Researcher: The target is an ABM domain-containing protein from Kutzneria, possibly just one domain of it, and the binder is a 63-residue minibinder.

Target sequence: MILTIAEIRVRPGCDEAFVAAHRDGAGRILATPGCRSARLTRSVEDPDRFLVISEWDCPLPHEEHLSGWSAVVGEYLQAPAVVEHHTQVLHHRGEI

Starting binder: MSRWRVVSVEHLRGDRGGRESNAFLVVVVRRRDGRPRRRYYVPASRVEDEDAAIRVVLAEADR

Backbone model:
């Protein structure tokens, strides 16, 4: 399992437009072979910073899902998006 | 003088409504003095060429 974390900073005033555009494109991430989950989070401390966090069952996550996503969100970016790939080392789950 | 060097630049192309469109330039950089690497996605519409994408990425990495 690979966890992909994309850090996205949006231009001032573009936060709502970015969220709407991402919502419209999120199905492409989940439809990509190997994708187990995807979520968009927004920083409480800086509302213009977002993380796209996704889980993959492939050893090399596919990047082609980004082509459709880029067409709808690219103009809202303040800076190049930064993407990291993490392997899970430890997972402690609380009871619910 | 950046603390990072470029490892690769790749183009991601896409379709929108059946038309070819620009997607991203994917720029990978590595610390000159270490092991860390970073992967940056630059919207292709925001830069004129690969050299412009590299300059933007290196400036961001050195912040």
């Amino acid at each position: 399992m690979i966890l992909t974390i994309a850090e996205i900073r949006v231009r001032p005033g573009c936060d709502e437009a970015f969220v709407a555009a991402h919502r419209d494109g999120a199905g492409r991430i989940l439809a990509t072979p190997g994708c187990r989950s995807a979520r968009l989070t927004r920083s409480v401390e800086d509302p213009d910073r977002f993380l796209v966090i996704s889980e993959w069952d492939c050893p090399l996550p596919h990047e082609e899902h980004l082509s459709g996503w880029s067409a709808v969100v690219g103009e809202y970016l303040q800076a190049p998006a930064v993407v990291e790939h993490h392997t899970q080392v430890l997972h402690h789950r609380g009871e619910i | 003088m950046s603390r990072w060097r470029v490892v690769s630049v790749e183009h991601l192309r896409g379709d929108r409504g059946g038309r070819e469109s620009n997607a991203f330039l994917v720029v990978v950089v590595r610390r000159r003095d270490g092991r860390p690497r970073r992967r940056y996605y630059v919207p292709a519409s925001r830069v004129e060429d690969e050299d412009a994408a590299i300059r933007v990425v290196l400036a961001e990495a050195d912040r």

What is the site like?

Modeller: It spans a helical stretch from the target's Glu63 to Gly74, a loop from Leu77 to Pro80, and strand residues including Arg9 and Ala81 to Val83. The binder's third strand pairs with that target strand through backbone hydrogen bonds. All structures and outcomes here are computed, with no experiment behind them.

Researcher: Each round mutates the parent sequence, the best binder so far. Is the E10R, L12V variant worth synthesizing for tighter binding?

Modeller: Yes, likely: it is predicted to bind better and becomes the parent sequence. In the binder's first strand, Glu10 has no steady contact, whereas Arg10 forms a salt bridge with the target's Glu63. Residue 12 shifts from the target's Leu66 to Glu63 and Glu64. Charge pairing is a plausible reason, though the mutations aren't separated.

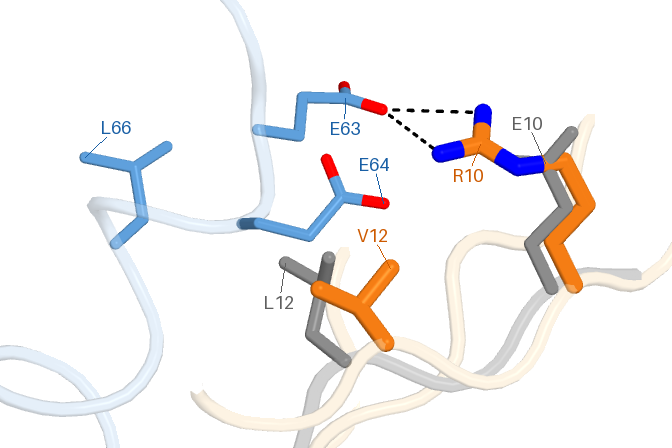
E10R and L12V by the target's Glu63, Glu64 and Leu66, with old side chains gray, new ones orange and target residues blue. Here and below, any dashes link polar atoms that lie close in one sampled model; only those that persist from model to model count as bonds in the text.

Researcher: Is binding better after Y41F and E60Y, or not?

Modeller: Not. It's predicted to be worse. On the binder's third strand, Phe41 lacks the hydroxyl that Tyr41 offers the target's Glu63. On its helix, Tyr60 reduces Glu60's salt bridge with the target's Arg9 to a hydrogen bond. Either loss could matter.

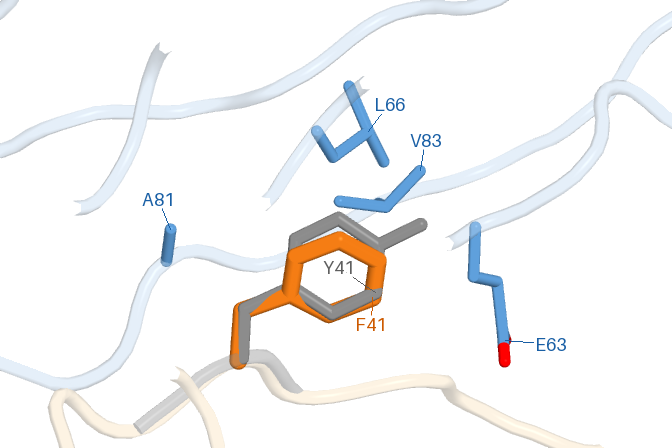
Y41F with the target's Glu63, Leu66, Ala81 and Val83.

Researcher: Quick sanity check on Y41F alone: gain, loss, or wash?

Modeller: A predicted wash, so the parent sequence stays. The ring still lies against the target's Glu63, Leu66 and Val83, and the backbone still bonds to Ala81. The hydroxyl seems dispensable, which points to E60Y as the previous round's problem.

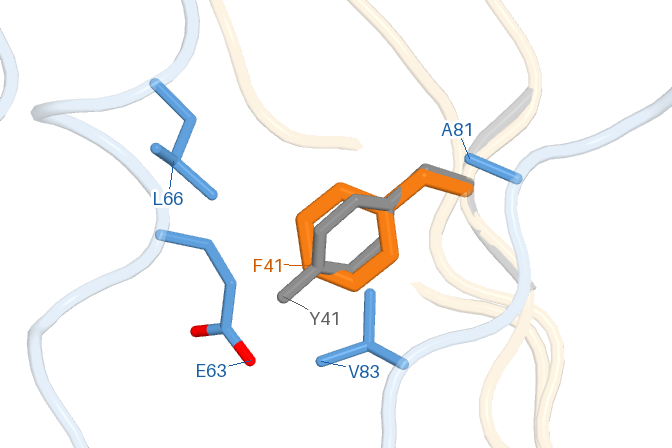
Y41F beside the target's Glu63, Leu66, Ala81 and Val83.

Researcher: True or false: V12T, G14I, V42L and E60K together would favor binding.

Modeller: False; they are predicted to disfavor it strongly. No reliable complex emerges, so the new contacts are unknown. Lys60 would put a positive charge by the target's Arg9, and Leu42 adds bulk where valine meets its Pro80. Both are suspects, but the first-strand mutations could contribute.

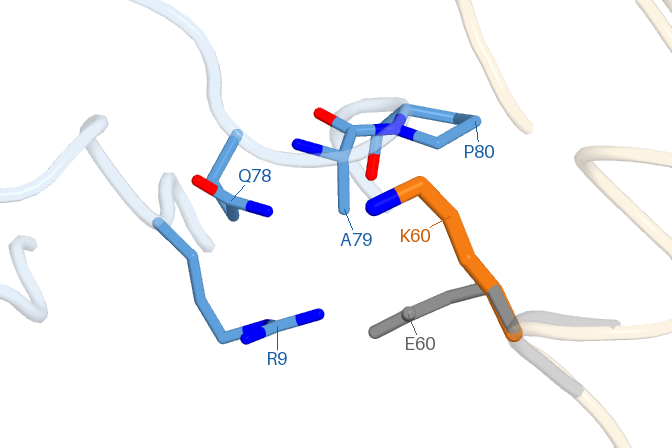
E60K, laid onto the parent sequence's pose, with the target's Arg9, Gln78, Ala79 and Pro80.

Researcher: Give me a call on V12L, V56A, E60A and D62E: keep, cut, or indifferent?

Modeller: Cut; predicted binding worsens. Ala60 cannot pair with the target's Arg9 and only grazes Pro80. The binder's Ala56 still touches Pro80, Leu12 trades the target's Glu64 for Leu66, and residue 62 makes no lasting contact either way. I suspect the missing salt bridge, though it isn't isolated.

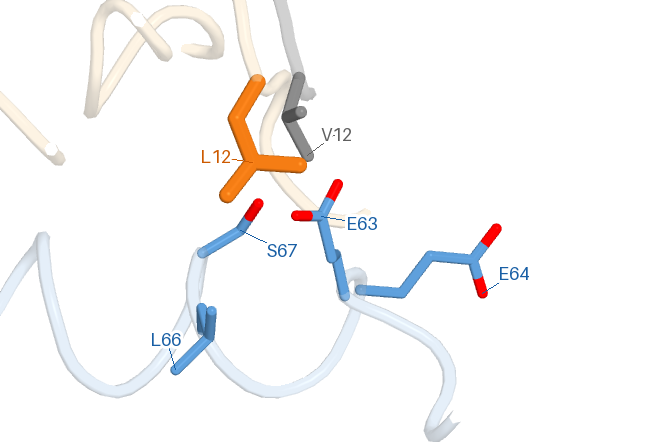
V12L with the target's Glu63, Glu64, Leu66 and Ser67.

Researcher: Consider V26N, R38K, R46K and E60T. Do they raise, lower, or preserve binding?

Modeller: They lower it, by prediction. The binder's Asn26 nearly loses the target's Glu63, and Lys38 lets go of Val82. In the binder's loop, Lys46 keeps a positive charge near the target's Arg11 and drops the hydrogen bond to Gly74. The salt bridges from binder residues 60 and 39 also vanish, leaving too many losses to blame one.

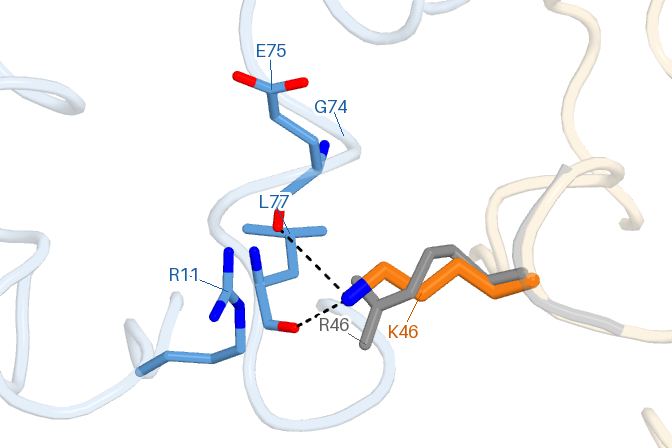
R46K with the target's Arg11, Gly74, Glu75 and Leu77.

Researcher: Is the R19E, E20D, V56A, V57I variant worth making?

Modeller: No, it probably binds far worse, and its placement is uncertain. In the parent sequence, second-strand residues 19 and 20 have no stable hold on the target, while the helix's Val56 and Val57 both rest on the target's Pro80. Reshaping that pair may spoil the fit, but the contacts don't settle it.

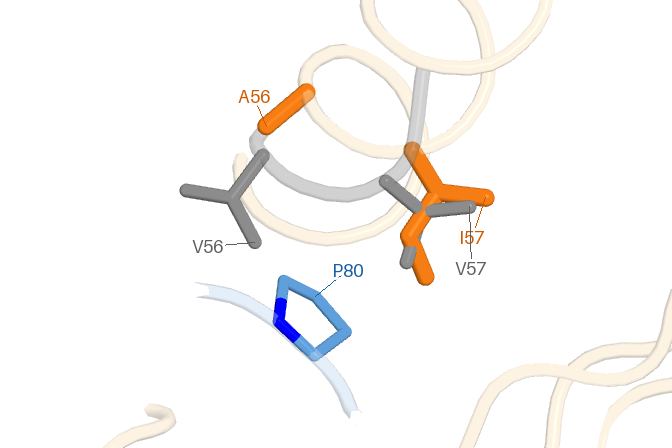
V56A and V57I with the target's Pro80.

Researcher: Is binding better after E60L, or not?

Modeller: Not. It's predicted to be much worse, with no dependable docking. Leucine is close to glutamate in size but cannot pair with the target's Arg9. This single mutation suggests the charge matters, consistent with the declines in the variants carrying Tyr60, Lys60, Ala60 or Thr60.

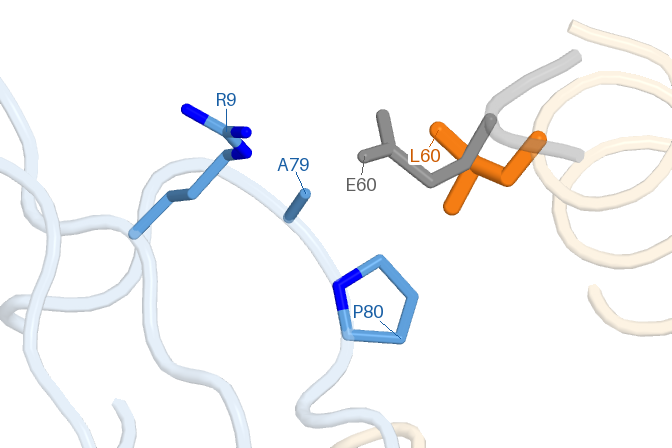
E60L with the target's Arg9, Ala79 and Pro80.

Researcher: R39Y: gain, loss, or wash?

Modeller: A predicted loss. The binder's Tyr39 keeps the backbone bond to the target's Val83 and leans on Val83 and His85, but gives up arginine's salt bridge with Glu63. The binder's Phe24 also loses part of its grip on the target helix. Aromatic packing apparently doesn't repay the lost charge pair.

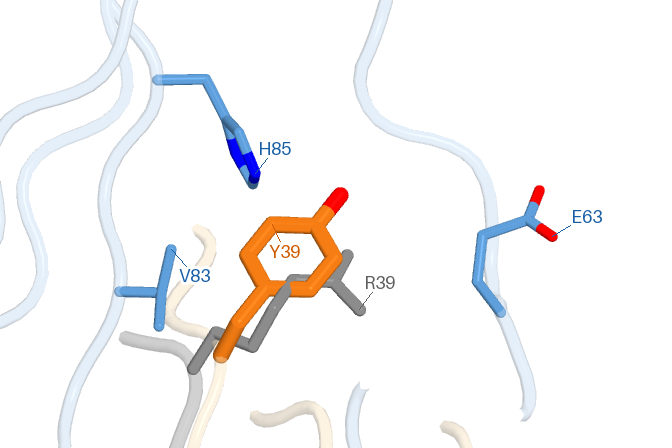
R39Y with the target's Glu63, Val83 and His85.

Researcher: True or false: A23L, Y40F, Y41N and V42L would favor binding.

Modeller: False; predicted binding falls sharply, and no trustworthy arrangement remains. In the parent sequence, Ala23 only brushes the target's Ser70, but Tyr40 covers Pro80 and Val82, Tyr41 covers Leu66 and Val83, and Val42 meets Pro80. Small, polar Asn41 probably can't replace the ring's packing, though any of these mutations may contribute.

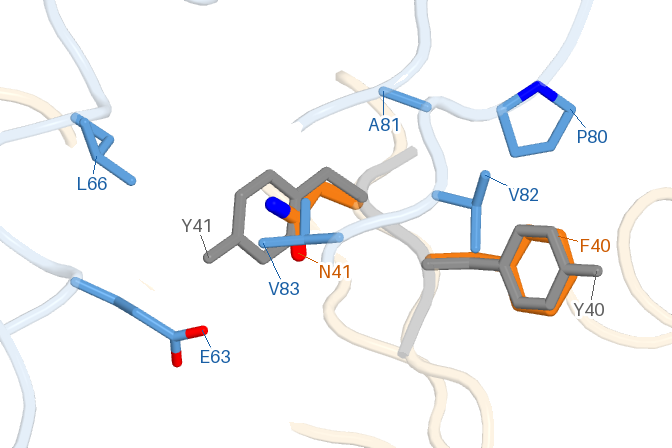
Y40F and Y41N, laid onto the parent sequence's pose, with the target's Glu63, Leu66 and Pro80 to Val83.

Researcher: Your call on V42L with P43Q?

Modeller: Cut; predicted binding worsens greatly, again without a credible pose. The binder's Pro43 sits against the target's Gly74 and Leu77, and glutamine would replace its rigid ring with a flexible polar chain. Every variant with Leu42 has also fared badly, but always alongside other mutations.

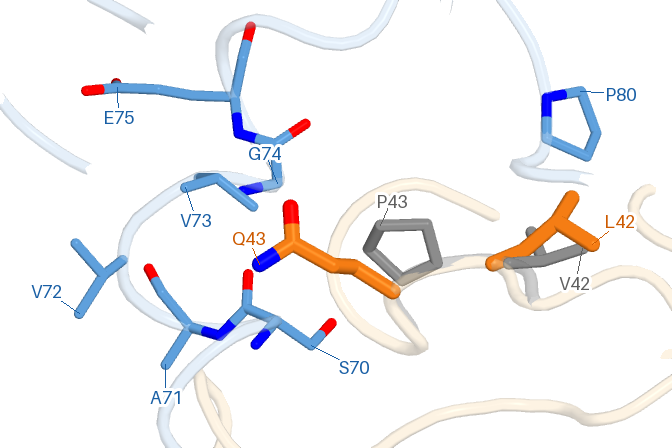
V42L and P43Q, laid onto the parent sequence's pose, with the target's Ser70 to Glu75 and Pro80.

Researcher: Do V12Y and R13Q raise, lower, or preserve binding?

Modeller: They lower it substantially, in the prediction. The binder's Tyr12 touches the target's Glu63 and Ser67 instead of Glu63 and Glu64, residue 13 skims Ser67 as before, and the binder's Phe24 leaves Glu63. These modest shifts don't explain so large a drop.

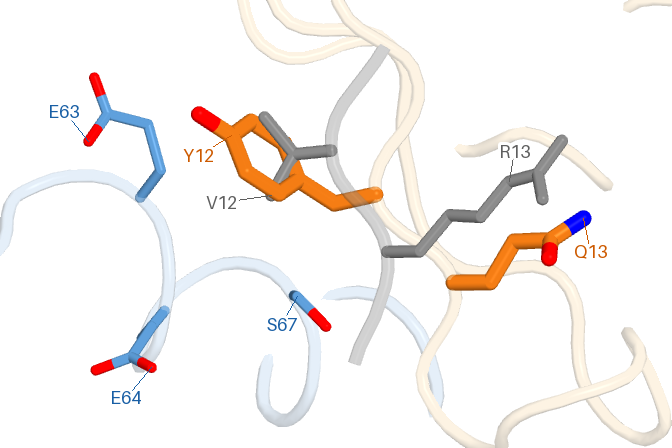
V12Y and R13Q with the target's Glu63, Glu64 and Ser67.

Researcher: Is the R46W variant worth synthesizing?

Modeller: Yes, likely: predicted binding improves, and it becomes the parent sequence. The binder's Arg46 holds a positive charge near the target's Arg11. Trp46 removes it, still hydrogen-bonds to the backbone of Gly74, and spreads over Leu77, Ala79 and Pro80. Less repulsion and more nonpolar contact plausibly outweigh the packing lost by the binder's Pro43 and Val57.

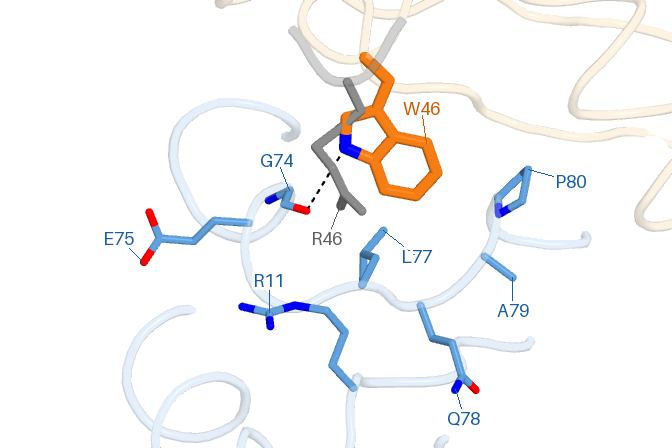
R46W with the target's Arg11, Gly74, Glu75 and Leu77 to Pro80.

Researcher: Is binding better after V12L, G14A, N22T and Y41M, or not?

Modeller: Not better; it's predicted to be about unchanged, so they aren't kept. The binder's Leu12 adds the target's Glu64 and Leu66, and Ala14 settles on Ser67, but Thr22 loses Ala71. Met41 gives up the target's Glu63 and Trp69 while retaining Leu66, Val83 and the backbone bond. Gains and losses may cancel.

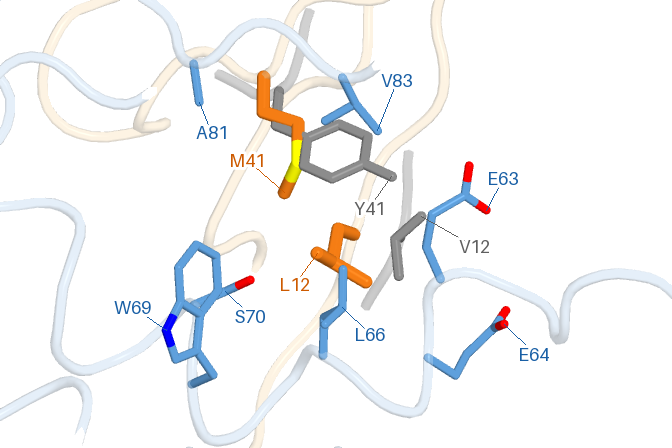
Y41M and V12L with the target's Glu63, Glu64, Leu66, Trp69, Ser70, Ala81 and Val83.

Researcher: V12L by itself: gain, loss, or wash?

Modeller: A wash, as modelled, and the parent sequence stands. Leucine reaches past the target's Glu63 to Glu64 and Ser67, while the binder's Ala23, Phe24 and Val26 shed contacts. Valine and leucine seem interchangeable here, hinting that Arg10 drives the first round's gain.

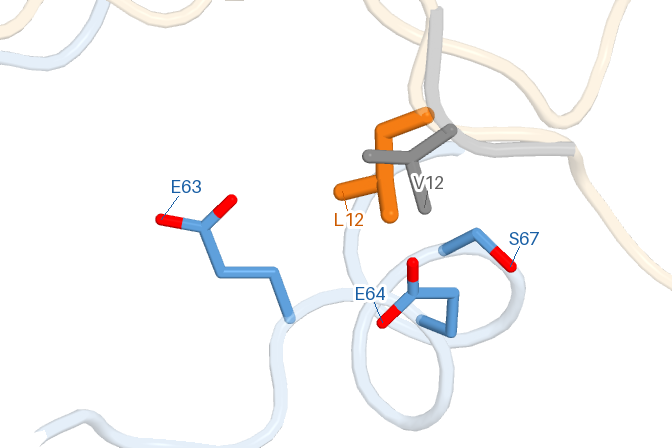
V12L with the target's Glu63, Glu64 and Ser67.

Researcher: True or false: V12L, R16I, A23V and E60D would favor binding.

Modeller: True, by prediction, so they are carried forward. The binder's Arg16 has no steady partner, whereas Ile16 packs against the target's Ala71. Val23 exchanges a backbone hydrogen bond with the target's Ser70 for packing on Ser70 and Ala71. Asp60 preserves the salt bridge with Arg9, and Leu12 stays on Glu63. Nonpolar cover around Ala71 may explain the gain, but no mutation can take sole credit.

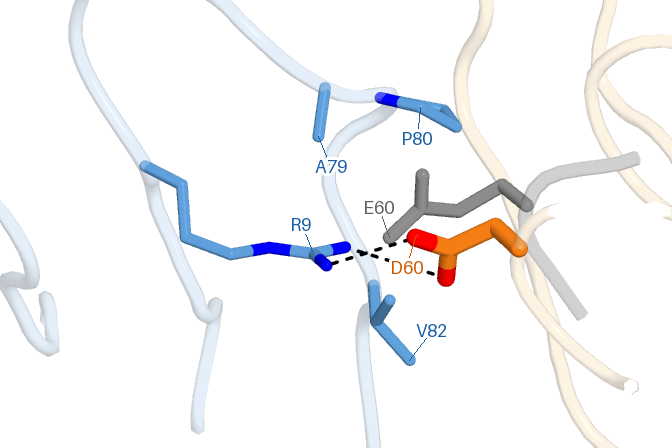
E60D with the target's Arg9, Ala79, Pro80 and Val82.

Researcher: Which design is best overall?

Modeller: That one, with a confidently modelled interface and predicted binding far better than the start. It carries E10R, R16I, A23V, R46W and E60D, with position 12 back to leucine.

Final binder: MSRWRVVSVRHLRGDIGGRESNVFLVVVVRRRDGRPRRRYYVPASWVEDEDAAIRVVLADADR

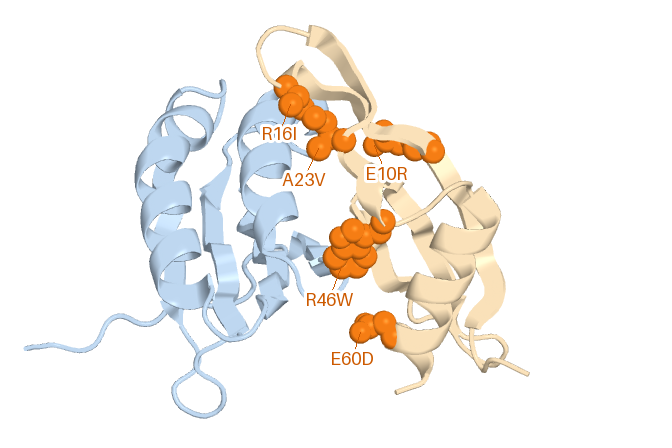
The whole final complex, with the target pale blue, the binder pale orange and side chains that differ from the start as orange spheres.

Researcher: What does this target want from a binder?

Modeller: The predictions favor matched charges around a paired strand: an acid at binder position 60 for the target's Arg9, and arginines at 10 and 39 for its Glu63. Binder residues 39 and 41 bond to the target strand's backbone, and 41 appears to suit a large, mostly nonpolar side chain, with the hydroxyl optional.

They also favor tryptophan at 46 over the target's Leu77 to Pro80, supported by the binder's Tyr40, Pro43 and Val56. Against the target helix, the binder's Phe24 is joined, more tentatively, by branched nonpolar residues at 16 and 23, while valine or leucine serves at 12.

They argue against removing the acid at 60, replacing Arg39 with tyrosine, or leaving a positive charge at 46. Tyr12, Asn41, Leu42, Gln43 and the Ala56–Ile57 pair also look risky in the binder, though each appears only with other mutations.